# Mutating a minibinder against a VapC9 PIN-like protein

The starting design is a helical minibinder of 91 residues that lays its first helix across the target, a VapC9 PIN-like domain-containing protein from Parvarchaeum. Every structure here is computed, and every conclusion about binding is a prediction rather than a measurement.

The target sequence: MNEVVIDTNIMVYCFDNKLDLKVLLDNSLQENFSLVTIKKCMDELIQIKRQDVHKFFLFYGIKIIDFNVYKNTDSSLLEYCKGKKCFLFTEDKDLRNNAIRLGIKTLSLNGRSVKITG

The starting binder: SEEERKEKLNQLEIQFIFLARMFLFKVMGEDQIELDEEAERYAKEMLKAFKEKDFERFLKIAKEAKKKYKGAEKLFKEFVEEQKKLFEEAQ

Computed backbone of the complex, before any changes:
């Protein structure tokens, strides 16, 4: 099963713009998938004072992986995805470019739809 | 066009289900830290009612969810008004 790995900004964006992640991705992906994030991304929600988003996604049922190999969140995301059959869902251009250099497929928002790159 | 209507309906579904999950979160899950499988069932049933353009069935499901988890009457009314607007736009 493919994992869709979500960064912090995607969670905030979808919450703020009333976009349901499961349906959004179901409409764009032809494969079964699971939603995951790393603990650092969940911790960032608290650090930026978005406890509302944090609580909602706990209820929503995203799998949280305790993967803390680097201090930098982007580096931890890249290392988690490296060598796996997954998609990294991000709007950060630098993170996406680095993911592509490592052979990681990425997802990005295109309005209220999803675009695959890589 | 048919393609534009289909895309508009798809966008309304994404918004509808988000609002339904937010309602369920506020009535069922705000004091819980984990997924409530009953909440997931309600969300899926509400989305099905929306796809079938069945507002009466949606309303019955929403009332059931409210009763089971202590309805905030104002929150319920606001939710139903918002979702009714989406049903009308889906016409």

Along that helix, binder N10 and Q11 hydrogen-bond to target N27 and R112, respectively. Binder I14, I17 and F18 cover the target surface around D20, while binder R21, M22 and F25 gather around target F56. From the second helix, binder A39 touches target F59 and binder E40 pairs with target K22.

Each variant is made from, and compared with, the best design so far, called the parent sequence. Mutations are always in the binder and are dropped unless they improve on the parent.

## I to Y at position 14, F to R at 18, L to F at 35

What happens when two nonpolar contacts and a loop residue change together? Binder I14 rests on target L19, D20, V23 and L24, binder F18 on target F15, K18, L19, D20 and F56, and binder L35 grazes target L58 to G61.

The combination is predicted to be very harmful. No reliable pose emerges, and the blame cannot be assigned to one mutation.

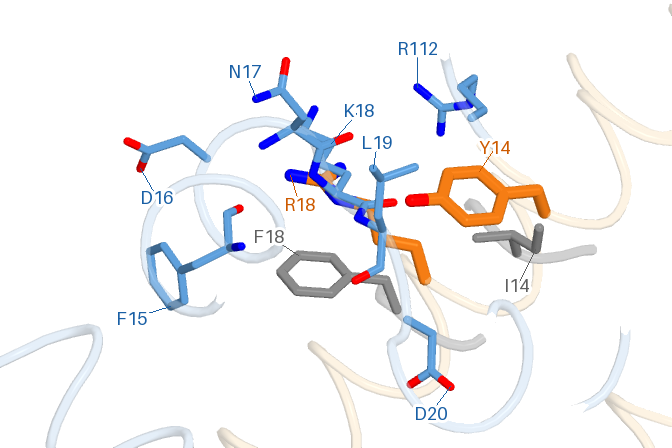
I to Y at 14 and F to R at 18, overlaid on the parent's pose, with old side chains gray, new ones orange and target residues, including F15, K18, L19 and D20, blue. Here and below, any dashes link polar atoms that lie close in one sampled model; some don't hold up in repeat predictions, and the text doesn't count them.

## F to V at position 18

Can valine stand in for binder F18, which spans target F15, F56 and the loop from K18 to D20?

This mutation is computed to be strongly unfavorable, leaving no trustworthy pose. Valine is also nonpolar, but probably too short to fill the ring's place.

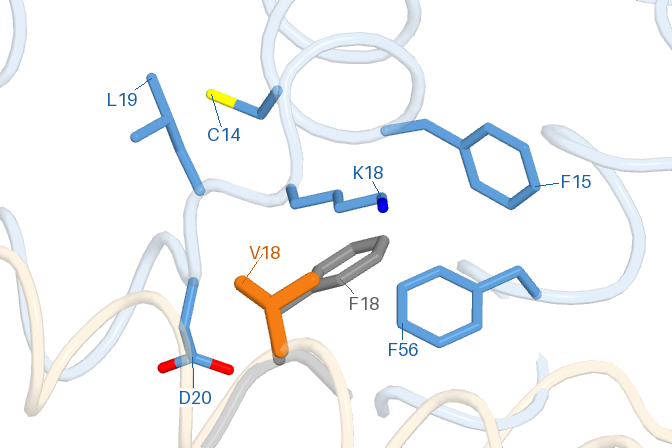
F to V at 18, overlaid on the parent's pose, beside target F15, K18, L19, D20 and F56.

## R to N at position 21, A to G at 39, E to F at 40

How does the binder respond to replacing its salt-bridging residues? Binder R21 pairs with target D20 and lies on F56 and Y60, near the like-charged K22. Binder A39 touches target F59, and binder E40 pairs with target K22.

Together the mutations are predicted to do great harm. Binder N21 hydrogen-bonds to target D20 and keeps F56 but loses Y60, while binder G39 and F40 touch little. Lost charge pairing and thinner packing may both contribute.

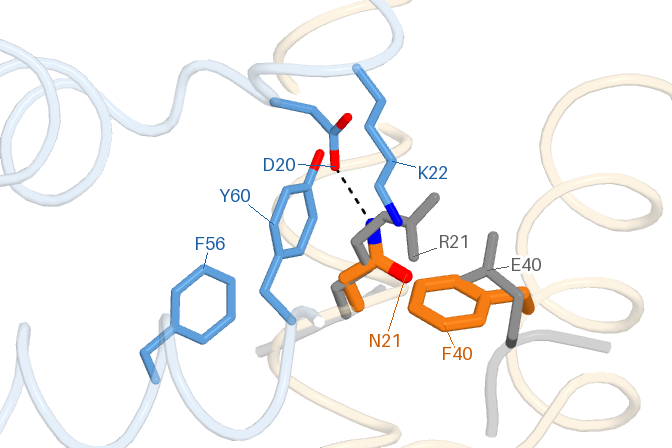
R to N at 21 and E to F at 40, with target D20, K22, F56 and Y60.

## R to E at position 21

Binder R21 sits between the target's acidic D20 and basic K22, so what does reversing its charge do?

The reversal is computed to be highly unfavorable, and the pose becomes uncertain. Repulsion from target D20 likely outweighs any attraction to K22.

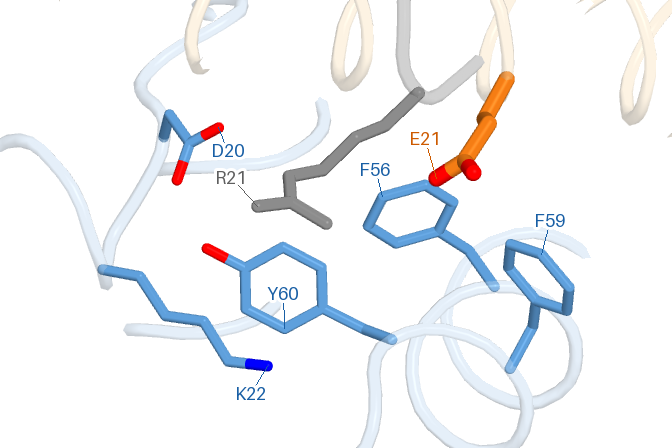
R to E at 21, with target D20, K22, F56, F59 and Y60.

## L to V at position 19, M to Q at 22, L to F at 35

What comes of this trio? Binder L19 leans on target K18, binder M22 on target F15 and F56, and binder L35 only brushes target L58 to G61.

The set is predicted to be harmless, with no real gain. Binder V19 loses its contact, and Q22 keeps only target F56. Binder F35 packs against target Y60 and G61 and makes a backbone hydrogen bond to L58, so gains may offset losses.

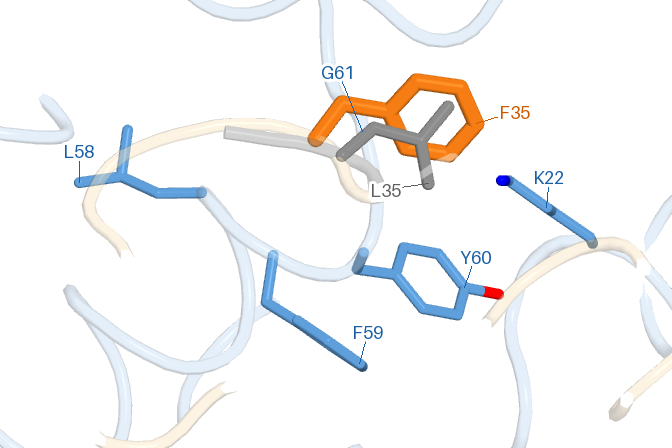
L to F at 35, with target K22, L58, F59, Y60 and G61.

## I to L at position 33

Does side-chain shape matter at binder I33, a loop residue that just grazes target L58?

The swap is computed to be favorable and enters the parent sequence. Binder L33 now packs against target L58, perhaps because leucine branches farther from the backbone. Elsewhere, binder E82 gains a salt bridge to target K18.

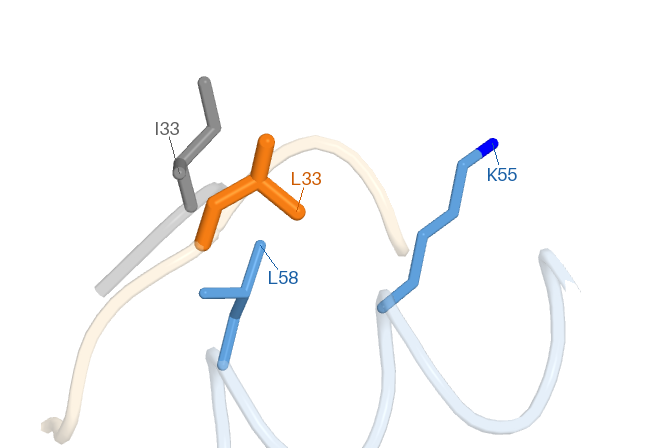
I to L at 33, with target K55 and L58.

## E to S at position 13

What about binder E13, in the first helix but with no lasting target contact?

Serine is predicted to be helpful and is carried forward. It makes no steady contact either, so the gain has no direct explanation. Binder I14 acquires a backbone hydrogen bond to target D20, while binder E40 loses its salt bridge.

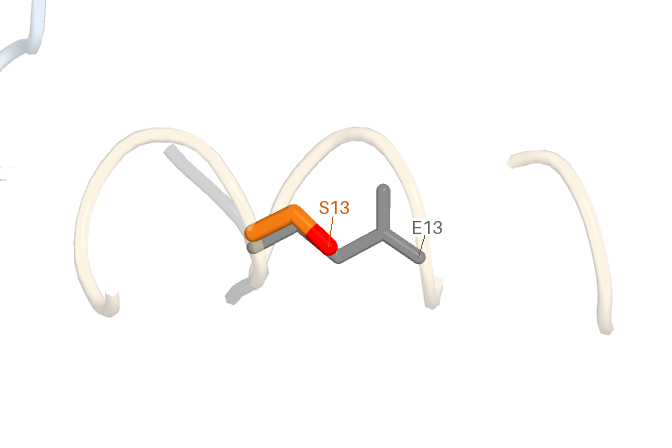
E to S at 13, with no target residue close enough to draw.

## F to A at position 18, L to R at 35, L to Y at 47

How does one smaller side chain combine with two larger ones? Binder F18 reaches target F15, F56 and the K18 loop, binder L35 now has a backbone hydrogen bond to target F59, and binder L47 skims target V23.

The result is computed to be very unfavorable. Binder Y47 gains packing on target V23, but binder A18 loses target F15 and F56, and binder R35 brings positive charge near target K22. The missing ring is a plausible cause, though not isolated here.

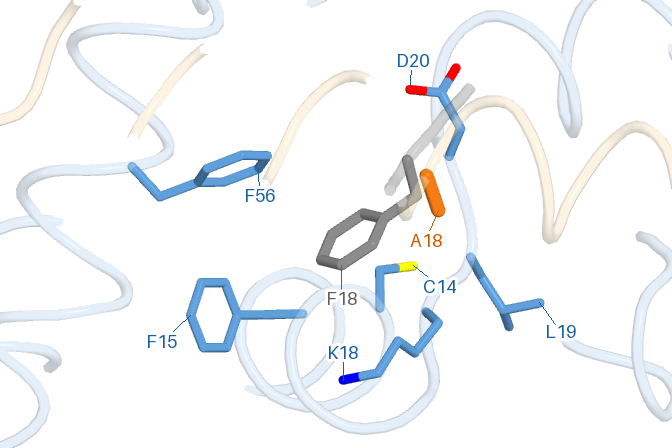
F to A at 18, with target F15, K18, L19, D20 and F56.

## Q to R at position 11, M to V at 22, E to D at 30

What follows from changes spread along the interface? Binder Q11 rests on target R112, binder M22 on target F15 and F56, and binder E30 hardly reaches target K55.

The prediction is that they are severely harmful, with no dependable pose. Arginine might repel target R112, and valine might fit poorly against the aromatic rings, but these effects cannot be separated.

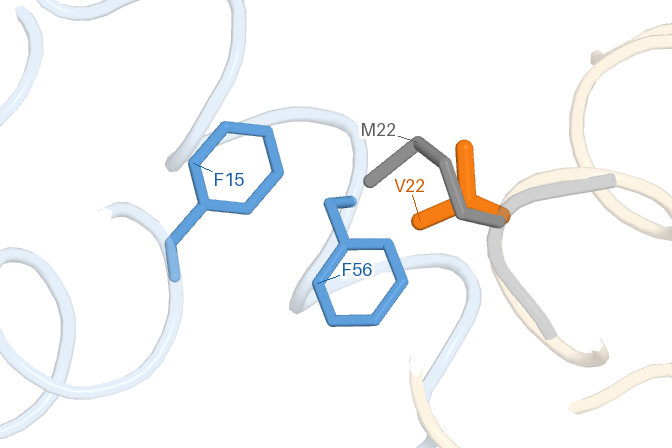
M to V at 22, with target F15 and F56.

## L to K at position 19

Binder L19 lies against target K18, so how does a lysine fare in its place?

It is computed to be strongly unfavorable. Binder K19 scarcely touches target K18, and binder E82 loses its salt bridge to that lysine. Since valine was tolerated in an earlier combination without this packing, the added positive charge is the likelier problem.

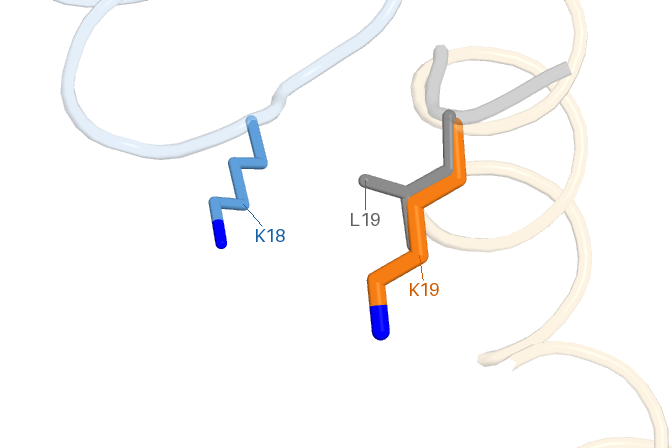
L to K at 19, with target K18.

## I to Y at position 14

What does tyrosine do on its own here? Binder I14 packs against target L19, V23 and L24, and its backbone hydrogen-bonds to target D20.

A large harmful effect is predicted. Binder Y14 adds a hydrogen bond to target N27, but the backbone bond disappears, and binder F18 loses target L19 and D20. The bulky ring probably pushes the helix out of its seat.

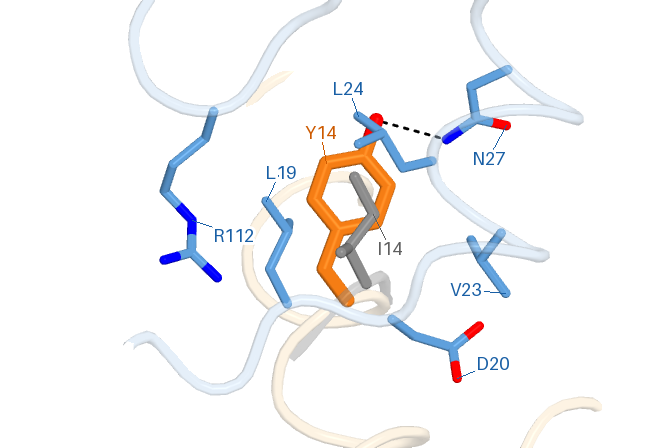
I to Y at 14, with target L19, D20, V23, L24 and N27.

## F to M at position 25

Can methionine replace binder F25 against target K55, F56 and F59?

The mutation is computed to be unfavorable. Binder M25 touches the same residues, so the contacts alone do not explain it. A flat, rigid ring may suit this aromatic patch better than a flexible chain.

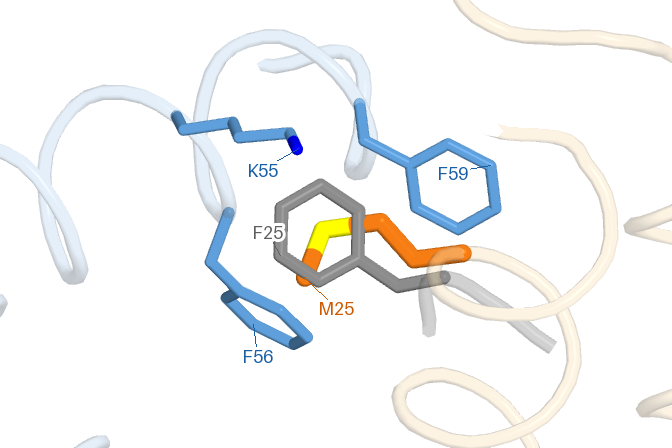
F to M at 25, with target K55, F56 and F59.

## I to P at position 14, I to G at 17, L to P at 35

What do two prolines and a glycine bring? Binder I14 sits on target L19, V23 and L24, binder I17 on target D20 and V23, and binder L35 bonds through its backbone to target F59.

Although proline and glycine often destabilize helices, the trio is predicted to be helpful and joins the parent sequence. Binder P14 preserves the isoleucine's contacts, including the backbone bond to target D20. Binder G17 barely reaches that aspartate, P35 packs against target G61, and S13 gains a hydrogen bond to target N27. Smaller residues may let the helix settle closer, but no single mutation can take the credit.

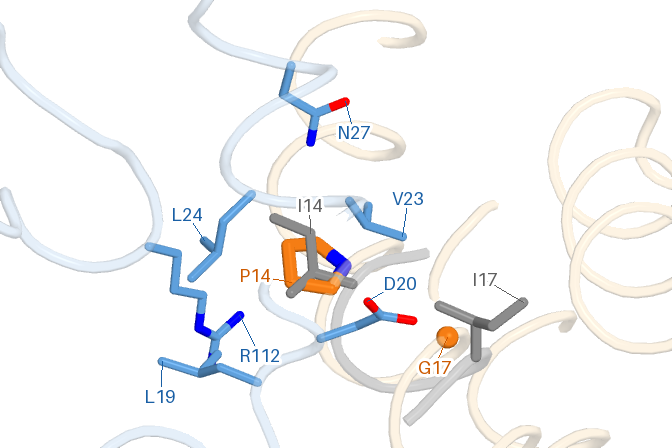
I to P at 14 and I to G at 17, with target L19, D20, V23 and L24.

## E to K at position 40

In the current parent, binder E40 again pairs with target K22, so what does the opposite charge do?

Lysine is computed to be highly unfavorable. It finds no steady contact, and binder N10 and Q11 lose their hydrogen bonds to target N27 and R112. An earlier variant improved while losing this salt bridge, so repulsion from target K22 is the more likely cause.

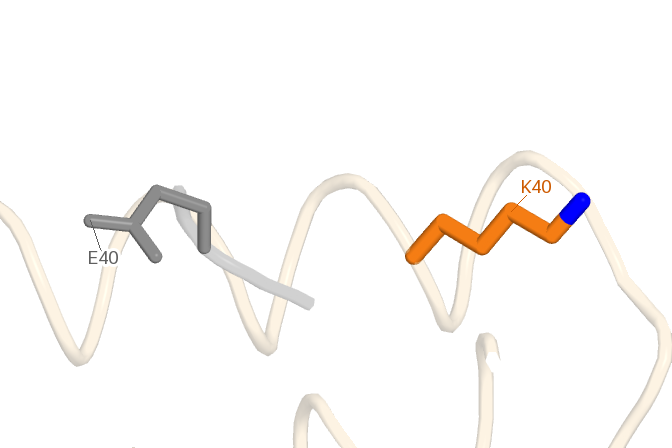
E to K at 40, with the old binder overlaid on the new pose and no target residue close enough to draw.

## S to G at position 1, L to N at 19, V to A at 27

Do peripheral positions matter? Binder S1 and V27 have no stable target contact, and binder L19 now only brushes target K18.

The three are predicted to be helpful together and become part of the parent sequence. Their own contacts hardly change, leaving the reason unclear. Elsewhere, binder Q32 packs against target F59 and binder E82 pairs with target K18, while binder E40 loses its salt bridge.

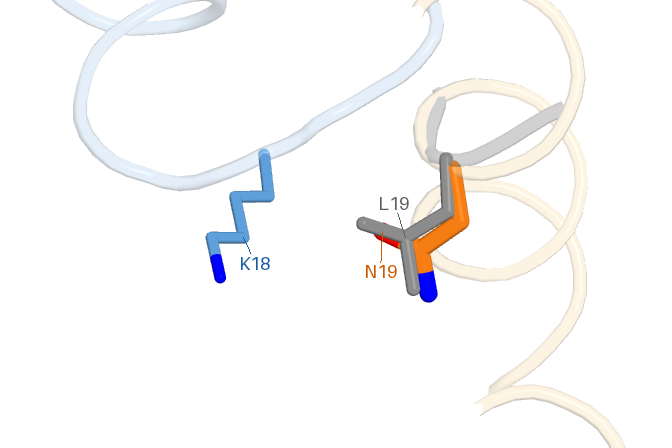
L to N at 19, with target K18.

## K to L at position 51

What if binder K51, in the second helix and just within reach of target N27, becomes nonpolar?

The change is predicted to be harmless but no improvement. Binder L51 has no steady target contact, so the position probably contributes little.

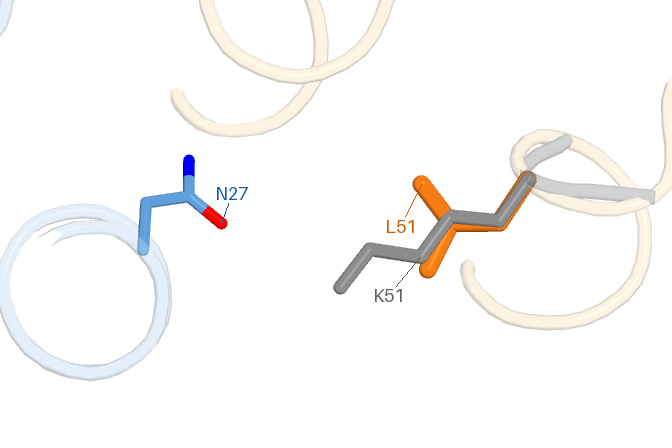
K to L at 51, with target N27.

## F to R at position 18, L to Y at 33, E to N at 34

How does arginine fare alongside two loop mutations? Binder F18 still covers target F15, F56 and the K18 loop, binder L33 packs against target K55 and L58, and binder E34 grazes target L58 and F59.

This variant is computed to be unfavorable. Binder R18 hydrogen-bonds to the backbone of target F15 but gives up packing on F15 and F56. Binder Y33 loses target K55, and binder N34 remains marginal. The new polar bond probably cannot repay the lost packing.

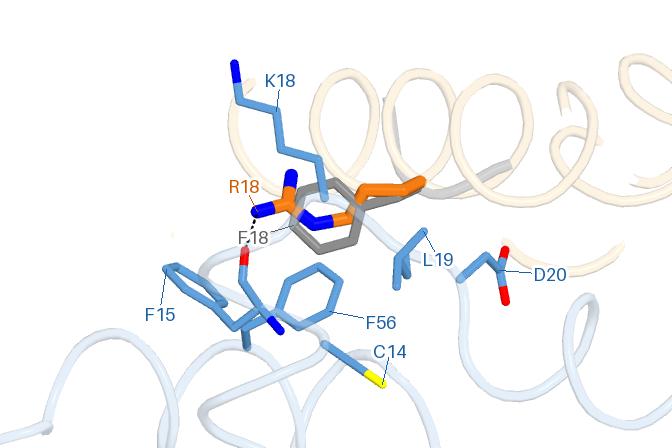
F to R at 18, with target F15, K18, L19, D20 and F56.

## F to Y at position 18, R to H at 21, K to L at 51

What about different rings at the center? Binder F18 and R21 both touch target D20 and F56, with R21 supplying the salt bridge, while binder K51 skims target N27.

The combination is computed to be neutral. Binder Y18 keeps all the phenylalanine's packing and adds a hydrogen bond to the backbone of target F15. Binder H21 hydrogen-bonds to target D20 and still covers F56 and Y60, while binder L51 makes no steady contact. Preserved packing likely explains the tolerance.

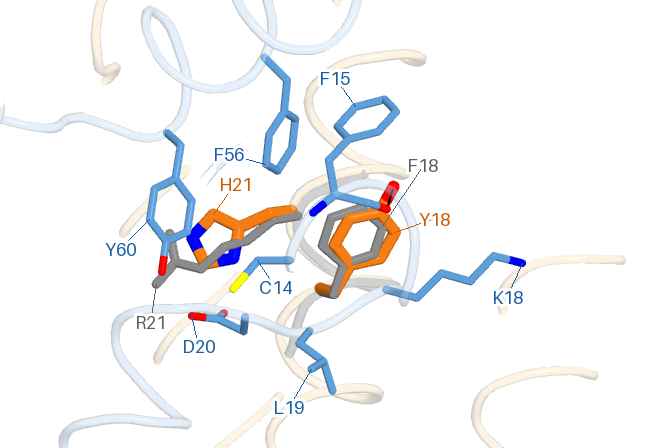
F to Y at 18 and R to H at 21, with target F15, D20, F56 and Y60.

## P to E at position 14

Can glutamate take over from binder P14, which rests on target L19, V23 and L24 and bonds through its backbone to D20?

Glutamate is predicted to be harmless, without improving on the parent. It loses target L19 but keeps V23, L24 and the backbone bond, and adds a hydrogen bond to target N27. Tyrosine also bonded to N27, so keeping the backbone bond may be what separates them.

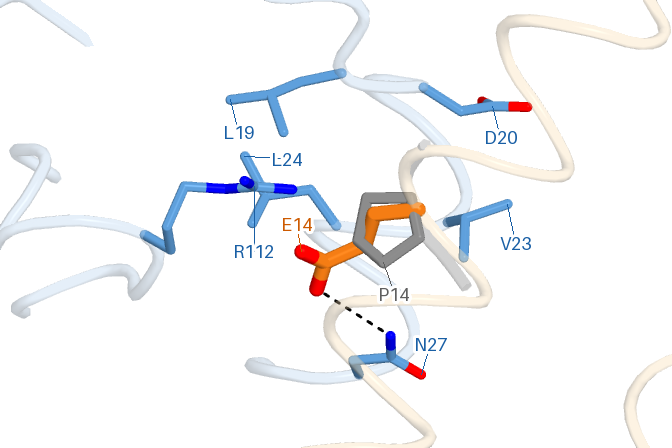
P to E at 14, with target L19, D20, V23, L24 and N27.

## What this target wants from a binder

The best design is the variant that introduced G1, N19 and A27, and it also carries S13, P14, G17, L33 and P35. It is computed to be far more favorable than the start, with a confidently predicted interface.

The final binder: GEEERKEKLNQLSPQFGFNARMFLFKAMGEDQLEPDEEAERYAKEMLKAFKEKDFERFLKIAKEAKKKYKGAEKLFKEFVEEQKKLFEEAQ

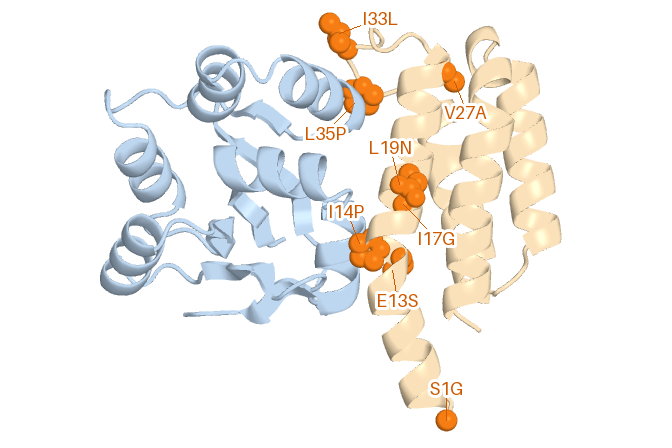
The final complex, with the target pale blue, the binder pale orange and side chains that differ from the start as orange spheres.

The predictions favor an aromatic center: phenylalanine, or perhaps tyrosine, at binder position 18 against target F15 and F56, and phenylalanine at 25 against target K55, F56 and F59. Binder M22 packs between them, with glutamine tolerated in one combination. Position 21 suits a residue that bonds to target D20 while covering F56 and Y60, as arginine and histidine do.

At binder position 14, they favor a residue that fits against target V23 and L24 and preserves the backbone bond to D20. Leucine is preferred to isoleucine at 33, against target L58. Around the edges, binder N10 and S13 meet target N27, binder Q32 and A39 meet target F59, and binder E82 pairs with target K18.

The predictions argue against a small residue at binder position 18, a bulky ring at 14, an acid at 21 beside target D20, and lysine at 19 or 40, near the target's own lysines.